Notebook: a two-helix minibinder against a PF06252 family protein from Selenomonas

A tryptophan in a loop late in the target's chain is the most distinctive residue of this site: broad, aromatic and largely nonpolar, with charged and polar neighbors close by. The target is a PF06252 family protein from Selenomonas, and the sequence used may be one domain of it. The binder is a 66-residue minibinder with two helices. Both the structures and the outcomes below were computed, not measured: predicted interface quality decided each verdict, and no binding was tested.

Target sequence: MWKAQKISPKQIALLHVAKRELGLDDGNYRAVLSLYGGAESAKDVTQAGFSRLMKYLARIGFKAPAFTGRPKRQHDAGALIGPWQTSKIESLYTALGIDTAGQQKLCKRVIKKAWPQTRGEANKMIECLKAMARRAAP
Starting binder sequence: NKYKEKLVKFLLNKYDMYKAKYIELKAEIKKSKSKSDKEFLRARARNYGYHMKDFAELILETKSLQ

The two are predicted to dock like this:
């Protein structure tokens, strides 16, 4: 795939999803597109610009869907926990009503640490907490 | 330029949010009487410190763009 080619309608839609989910107003969205995408609007972003944009958006908290067609190798399980994972774990603990003592016990049982440090450890905690949430749902 | 300034303000807001959580956890560590509770709170604080550092780096990167 030639990296100078303009992005597809599906990729444009994904950028709009990222804008909405991250709470970027129009000015910030245009700033991100210009500085990292090299374009003034989503329709003018190249494939190379899209790659830079997706890396940047992930750093500031966007979880891109797997169907973006991008390899997942840059999300190495040994890499440090990301902002989306931190937010997800905190929200699941809150939703389940698990207090500090319970969080500590559960985390040590699942990953042998008091708190997840890597993306792999965070994913294990997220899957465990999601399973608990499913069992607790009416 | 205008784009840099707008994006730096957005990133600073994120940085300040992580800093506030970090400070809150540091206060909780001081109040804690349990060694295992301190260990837990320190691990959480370290995570928010990582996010602070990452956003500080993003701010510097943004200011250095042409």
């Amino acid at each position: 795939m030639w990296k100078a080619q303009k992005i597809s309608p599906k990729q444009i839609a994904l950028l709009h999803v990222a804008k909405r989910e991250l709470g970027l107003d129009d000015g910030n969205y245009r700033a991100v597109l210009s500085l990292y995408g090299g374009a003034e609007s989503a329709k003018d972003v190249t494939q190379a610009g899209f790659s830079r944009l997706m890396k940047y958006l992930a750093r500031i908290g966007f979880k891109a869907p797997a169907f973006t067609g991008r390899p997942k190798r840059q999300h190495d399980a040994g890499a440090l926990i990301g902002p989306w994972q931190t937010s997800k774990i905190e929200s699941l603990y809150t939703a389940l009503g698990i207090d500090t003592a319970g969080q500590q016990k559960l985390c040590k049982r699942v990953i042998k640490k008091a708190w997840p440090q890597t993306r792999g450890e965070a994913n294990k905690m997220i899957e465990c907490l999601k399973a608990m949430a499913r069992r607790a749902a009416p | 330029n205008k784009y840099k300034e707008k994006l730096v303000k957005f990133l600073l807001n994120k940085y300040d949010m992580y800093k506030a959580k970090y400070i809150e956890l540091k206060a909780e560590i001081k109040k804690s009487k349990s060694k295992s509770d301190k260990e837990f709170l320190r691990a959480r604080a370290r995570n928010y410190g990582y996010h602070m550092k990452d956003f500080a780096e993003l701010i510097l990167e943004t200011k250095s763009l042409q």

The tryptophan is W115 of the target. In the starting model, the binder's F40 and R44, both on helix 2, lay against it, and R44 also paired with the target's E90. Farther along helix 2, H51 met the target's G82, P83 and T86, while L58 met Y56 and R59. From helix 1, the binder's Y3, L7 and F10 reached a target helix that includes L24, N28, A31, V32 and L35.

Round 1. Two mutations on helix 2 were made together: R to A at position 44 and L to Y at position 58. R44 had formed a salt bridge with the target's E90 and rested on W115; L58 had touched Y56 and R59. The double mutant is more likely to bind, by the model, and it became the best design so far. A44 kept W115 but gave up the salt bridge, while Y58 now met R59, I60 and W84. The larger aromatic side chain at 58 probably helped, but the whole pose shifted and the two mutations were not separated.

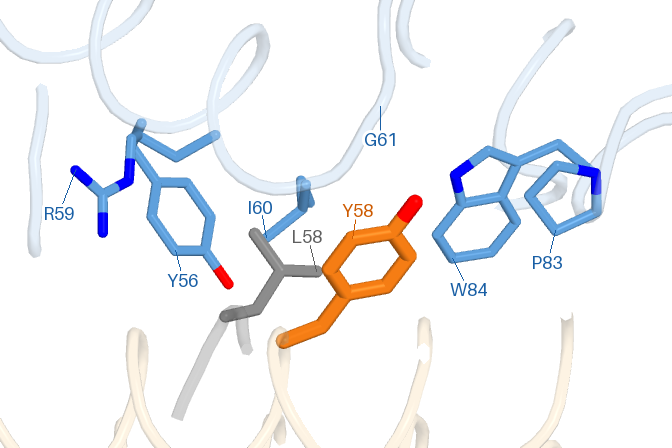
Binder mutation L to Y at position 58, old side chain gray and new one orange, with target residues Y56, R59, I60 and W84 in blue. Throughout, dashed lines are the polar contacts of just the one model drawn; the text counts only contacts that most of the models share.

Round 2. The next pair was L to A at position 41 and Y to A at position 58, both on helix 2. L41 had lain against the target's Q104 and W115, and Y58 against R59, I60 and W84. Together they are predicted to impair binding badly, so neither was kept. A41 held no lasting contact, and A58 made only glancing ones with Y36, Y56, R59 and I60. The binder's F10 also lost W84. Lost bulk is the likely reason, though its cost can't be divided between the two positions.

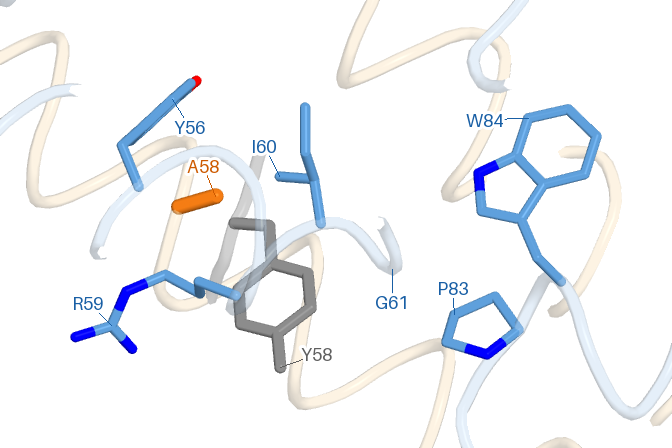
Binder mutation Y to A at position 58, near target residues Y56, R59, I60 and W84.

Round 3. Here E to Y at position 28, on helix 1, was paired with L to Q at position 41. E28 had touched the target's T100 and hydrogen-bonded to Q104; L41 had covered Q104 and W115. By the model, binding was about as likely as before, and the best design so far did not change. Y28 found no lasting partner and Q41 only brushed Q104. Elsewhere, the binder's Y18 gained a hydrogen bond to S87 while K14 lost its contacts there. Such small trades may have balanced out, but the contacts do not settle it.

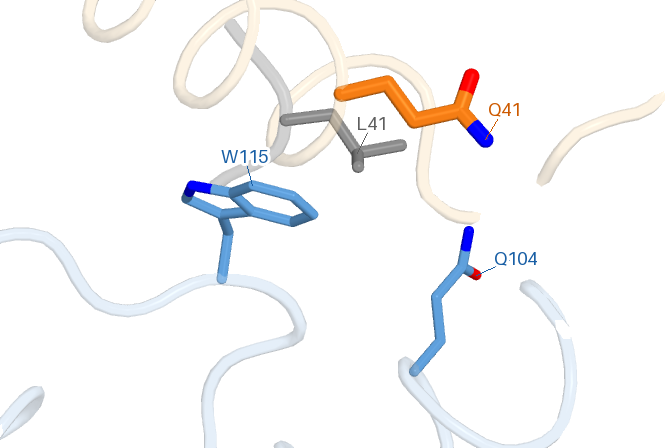
Binder mutation L to Q at position 41, beside target residues Q104 and W115.

Round 4. A single mutation, T to Y at position 62, fell near the end of helix 2, where T62 had hydrogen-bonded to the target's Y56. It is much less likely to bind, by the model, and was dropped. The new side chain could not be placed reliably, so its contacts can't be read. Tyrosine is far larger than threonine, and the space here may not have suited it.

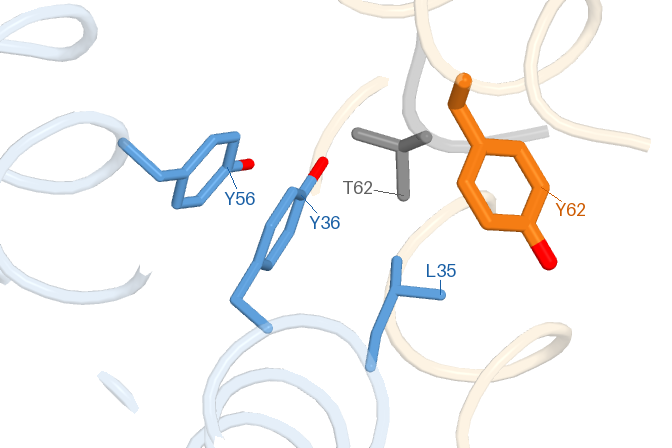
Binder mutation T to Y at position 62, near target residues L35, Y36 and Y56.

Round 5. K to Y at position 21, on helix 1, was combined with Y to I at position 58. K21 had formed a salt bridge with the target's E90, hydrogen-bonded to Q103 and touched W115; Y58 had covered R59, I60 and W84. The pair is predicted to impair binding severely, and the best design so far stood. Neither new side chain was placed with confidence. Losing the positive charge opposite E90 is one plausible cause, but the change at 58 came with it.

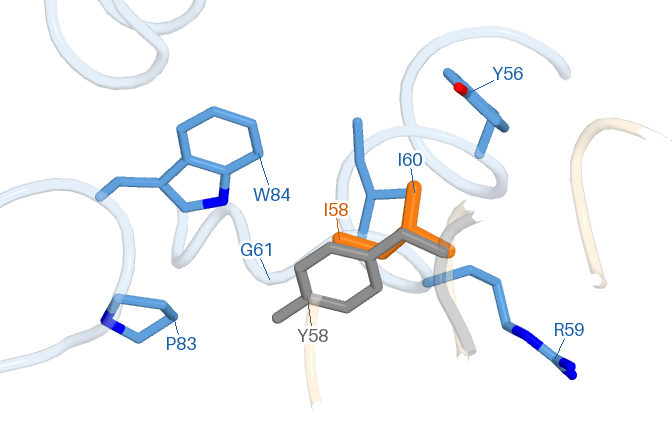
Binder mutation Y to I at position 58, the variant laid onto the earlier design's pose, with target residues Y56, R59, I60 and W84.

Round 6. F to Y at position 10, on helix 1, was tried with D to V at position 54, on helix 2. F10 had nestled against the target's L24, N28 and W84, whereas D54 had only grazed P83. This design is far less likely to bind, by the model, and neither mutation was carried forward. Both side chains were modelled too uncertainly to read. The hydroxyl that tyrosine adds may have been unwelcome beside L24 and W84, though D54V was never tested apart from it.

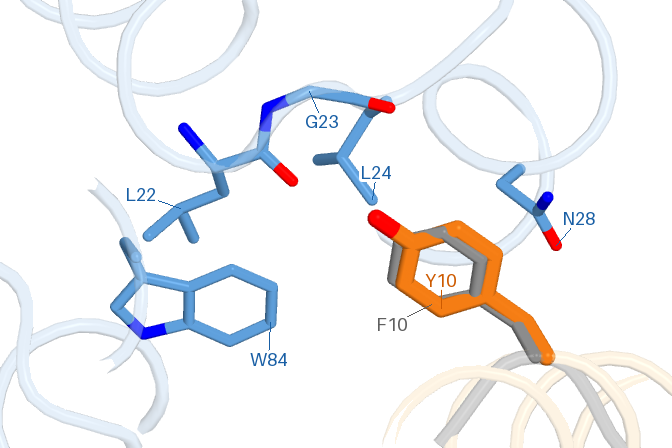
Binder mutation F to Y at position 10, the variant laid onto the earlier design's pose, with target residues L22, L24, N28 and W84.

Round 7. One mutation was made late in helix 2: E to D at position 61. E61 had paired with the target's R59 in a salt bridge and also touched Y56. Predicted binding was essentially unchanged, and E61 was retained. D61 kept the salt bridge and its contact with R59 but let go of Y56. The preserved negative charge probably explains why so little changed.

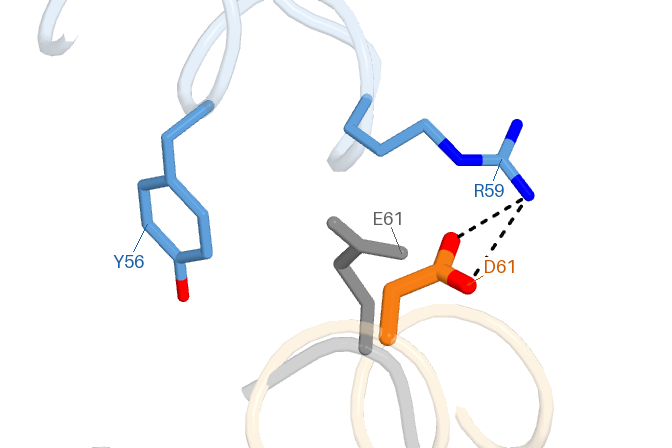
Binder mutation E to D at position 61, near target residues Y56 and R59.

Round 8. Y to H at position 3, near the start of helix 1, came with F to Y at position 40, near the start of helix 2. Y3 had touched the target's A31, S34 and L35; F40 had touched K113 and Q117. The model saw no real difference, so the best design so far remained in place. H3 held the same three neighbors and added a hydrogen bond to S34, and Y40 kept both of its contacts. The binder's Y48 lost a hydrogen bond to W115. Similar-sized aromatic rings probably did similar work here.

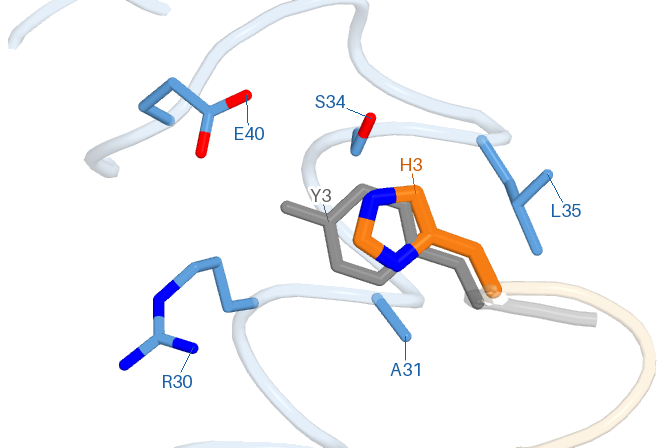
Binder mutation Y to H at position 3, with target residues R30, A31, S34, L35 and E40.

Round 9. F to Y at position 40 was tried again, this time with S to L at position 36, also on helix 2. S36 had no lasting contact with the target, and F40 still met K113 and Q117. This pair is predicted to improve binding, and both mutations were carried forward. L36 only skimmed the target's K108, while Y40 now met K113, A114 and W115. The binder's D54 and Y58 both gained P83, but K21 lost Q103 and W115. The contacts don't show which mutation mattered, and the gain remains unexplained.

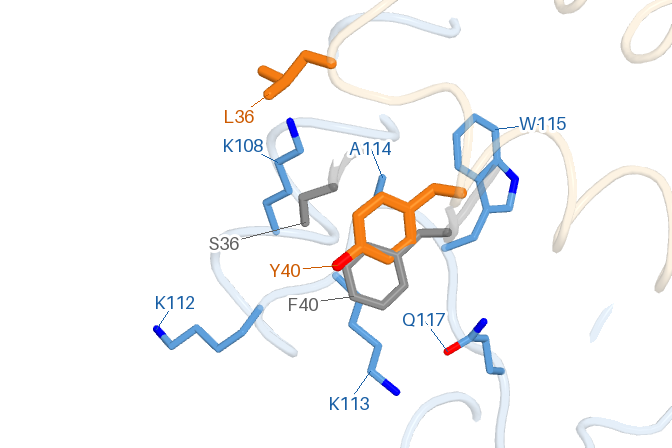
Binder mutations F to Y at position 40 and S to L at position 36, near target residues K108, K113, A114, W115 and Q117.

Round 10. Two helix 2 tyrosines were changed: Y to F at position 48 and Y to L at position 58. Y48 had hydrogen-bonded to the target's E90, and Y58 had covered R59, I60, P83 and W84. Binding is much less likely, by the model, and both tyrosines stayed. F48 now only grazed T86; L58 met Y56 and R59 but no longer I60, P83 or W84. F10 lost W84 as well. Without its hydroxyl, F48 could not replace the bond to E90, which may be part of the cost.

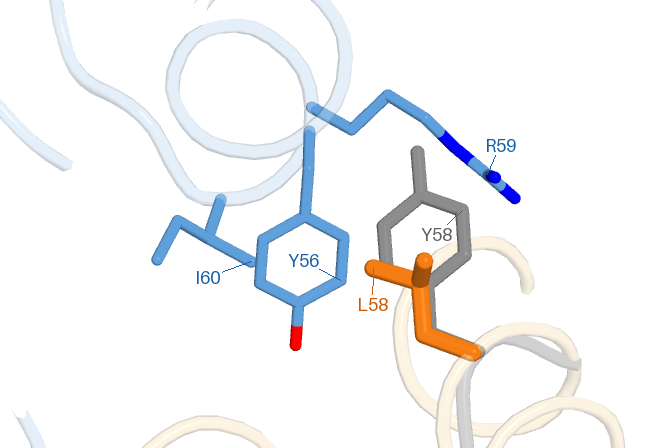
Binder mutation Y to L at position 58, the old binder laid onto the new pose, with target residues Y56, R59 and I60.

Round 11. Y to D at position 3 was joined by H to P at position 51, in the middle of helix 2. Y3 had lain against the target's A31, S34 and L35; H51 had touched G82, P83 and T86 and hydrogen-bonded to T86. The pair is predicted to impair binding strongly, and it was set aside. Neither replacement was placed dependably. A small, negatively charged D3 is a poor match for nonpolar A31 and L35, but the proline may have done as much harm or more.

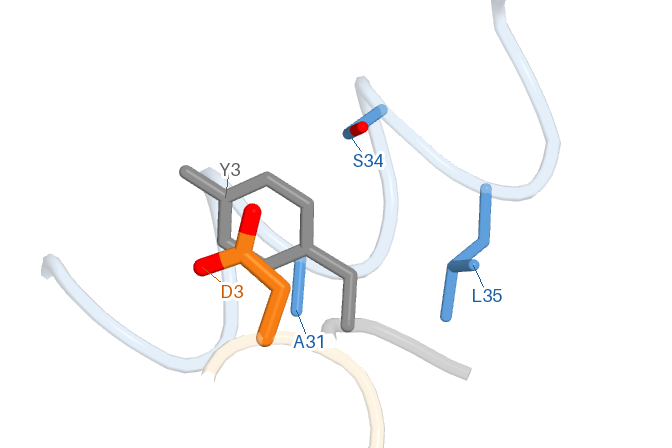
Binder mutation Y to D at position 3, with target residues A31, S34 and L35.

Round 12. D to L at position 37, on helix 2, was paired with L to Y at position 65, in the loop after it. D37 had made only passing contact with the target's Q104, K108 and A114, and L65 had rested on Y36. The result was level with the best design so far, which was kept. L37 settled against T100, and Y65 touched both L35 and Y36. In exchange, the binder's Y3 and L7 lost L35, and L11 lost W84. These offsetting changes may explain the even result.

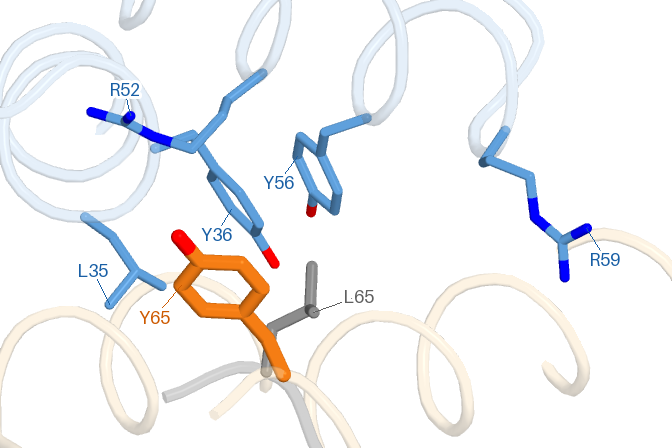
Binder mutation L to Y at position 65, near target residues L35, Y36, Y56 and R59.

Round 13. The alanine pair from round 2, L to A at position 41 and Y to A at position 58, was repeated in the newer background. L41 had touched the target's W115, and Y58 had covered R59, I60, P83 and W84. Again the pair is far less likely to bind, by the model, and neither alanine was kept. A41 held on to W115 this time, but A58 reached only Y56 and R59, and the binder's F10 and L11 both lost W84. The missing bulk at 58 is therefore the likelier culprit, though not an isolated one.

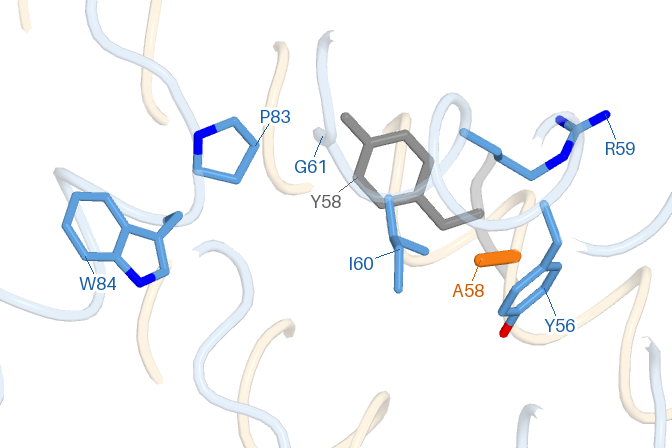
Binder mutation Y to A at position 58, with target residues Y56, R59, I60, P83 and W84.

Round 14. F to M at position 10 was combined with Y to E at position 58. F10 had lain against the target's L24, N28 and W84; Y58 had covered R59, I60, P83 and W84. Predicted binding fell sharply, and the best design so far was unchanged. Neither new side chain had a trustworthy position. Both mutations removed an aromatic ring from beside W84, a likely source of the loss, but their shares can't be told apart.

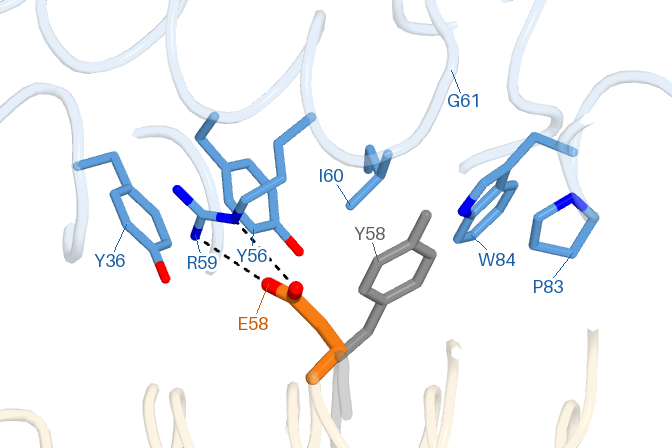
Binder mutation Y to E at position 58, near target residues Y56, R59, I60, P83 and W84.

Round 15. H to F at position 51 was tested alone. H51 had touched the target's G82, P83 and T86 and hydrogen-bonded to T86. The mutation is predicted to improve binding, and F51 was carried forward. It gave up the hydrogen bond but kept all three neighbors and added I81. Elsewhere, K21 regained a hydrogen bond to Q103 and E24 formed one to T100. A nonpolar ring probably suits I81 and P83 better than the more polar histidine.

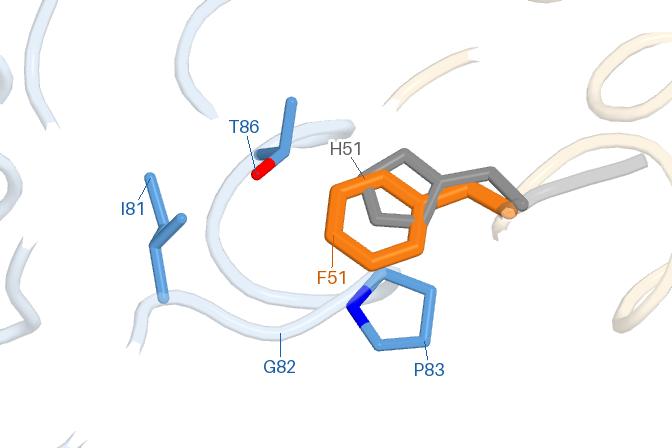
Binder mutation H to F at position 51, with target residues I81, G82, P83 and T86.

Round 16. L to W at position 7, on helix 1, was made together with Y to N at position 40. L7 had touched the target's N28, A31 and V32, and Y40 had met K113, A114 and Q117. The double mutant is more likely to bind, by the model, and it became the best design so far. W7 reached L24, N28, V32, L35 and Y56 and hydrogen-bonded to Y56. N40's side chain hydrogen-bonded to the backbone of A114 and W115. The larger ring at 7 probably contributed, but N40 may have too.

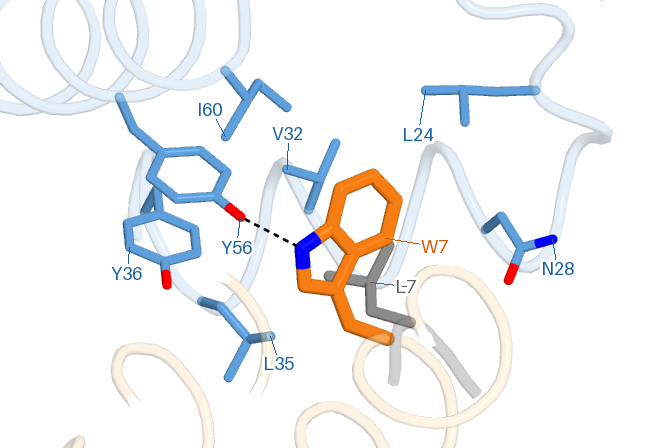
Binder mutation L to W at position 7, near target residues L24, N28, V32, L35 and Y56.

Round 17. Y to R at position 3 was paired with Y to H at position 48. Y3 had touched the target's R30, A31, S34, L35 and E40, with a hydrogen bond to E40; Y48 had touched T86, E90 and W115, hydrogen-bonding to the last two. Binding was predicted to be about as likely as before, and both tyrosines were kept. R3 formed a salt bridge with E40, and H48 kept its hydrogen bond to E90, though K21 lost its salt bridge there. Keeping a polar link to each acidic residue may have limited the cost.

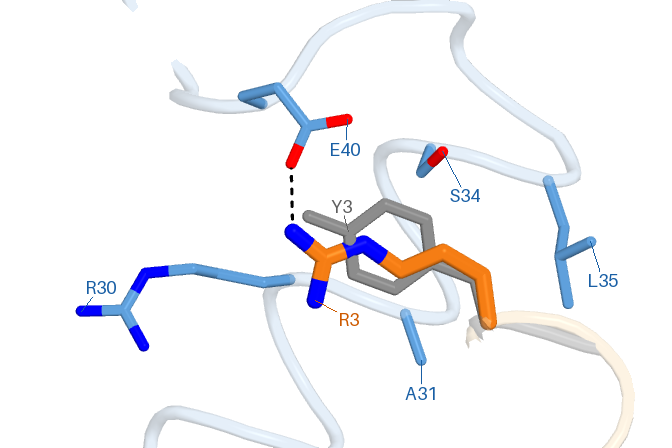
Binder mutation Y to R at position 3, with target residues R30, A31, S34, L35 and E40.

The overall best was the design from round 16, predicted to bind far better than the start. It carries W7, L36, N40, A44, F51 and Y58.

Final binder sequence: NKYKEKWVKFLLNKYDMYKAKYIELKAEIKKSKSKLDKENLRAAARNYGYFMKDFAEYILETKSLQ

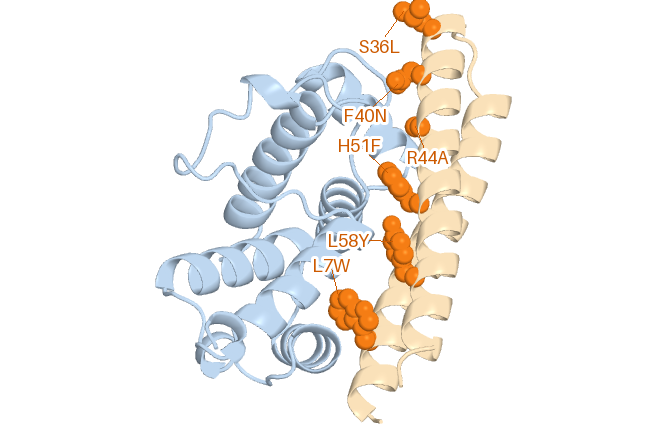
The whole final complex, target in pale blue and binder in pale orange, with the side chains that differ from the start shown as orange spheres.

What this target wants, as far as the predictions go, is an aromatic core with polar contacts around it. Position 58 favors tyrosine, against R59 and I60: designs with alanine, isoleucine, leucine or glutamate there all fell far behind, though each carried a second mutation. Position 10 favors phenylalanine beside L24 and W84, with the same caveat for tyrosine and methionine. At 51, phenylalanine beat histidine on its own merits. Tryptophan at 7 is favored too, but it arrived with N40.

Around that core, the predictions favor keeping K21 opposite E90, an acidic residue at 61 for R59, and a residue at 48 that can hydrogen-bond to E90, where tyrosine and histidine fared alike. Position 3 accepted tyrosine, histidine or arginine. Position 40 was adaptable, and asparagine served well near W115. Position 62 should stay small, since tyrosine alone was costly there.

The changes to avoid are shrinking or charging position 58, trimming the aromatic ring at 10, and placing aspartate at 3 or proline at 51, a pair that was only tried together. All of this is a guide to what the model prefers; whether any of these designs binds is still unknown.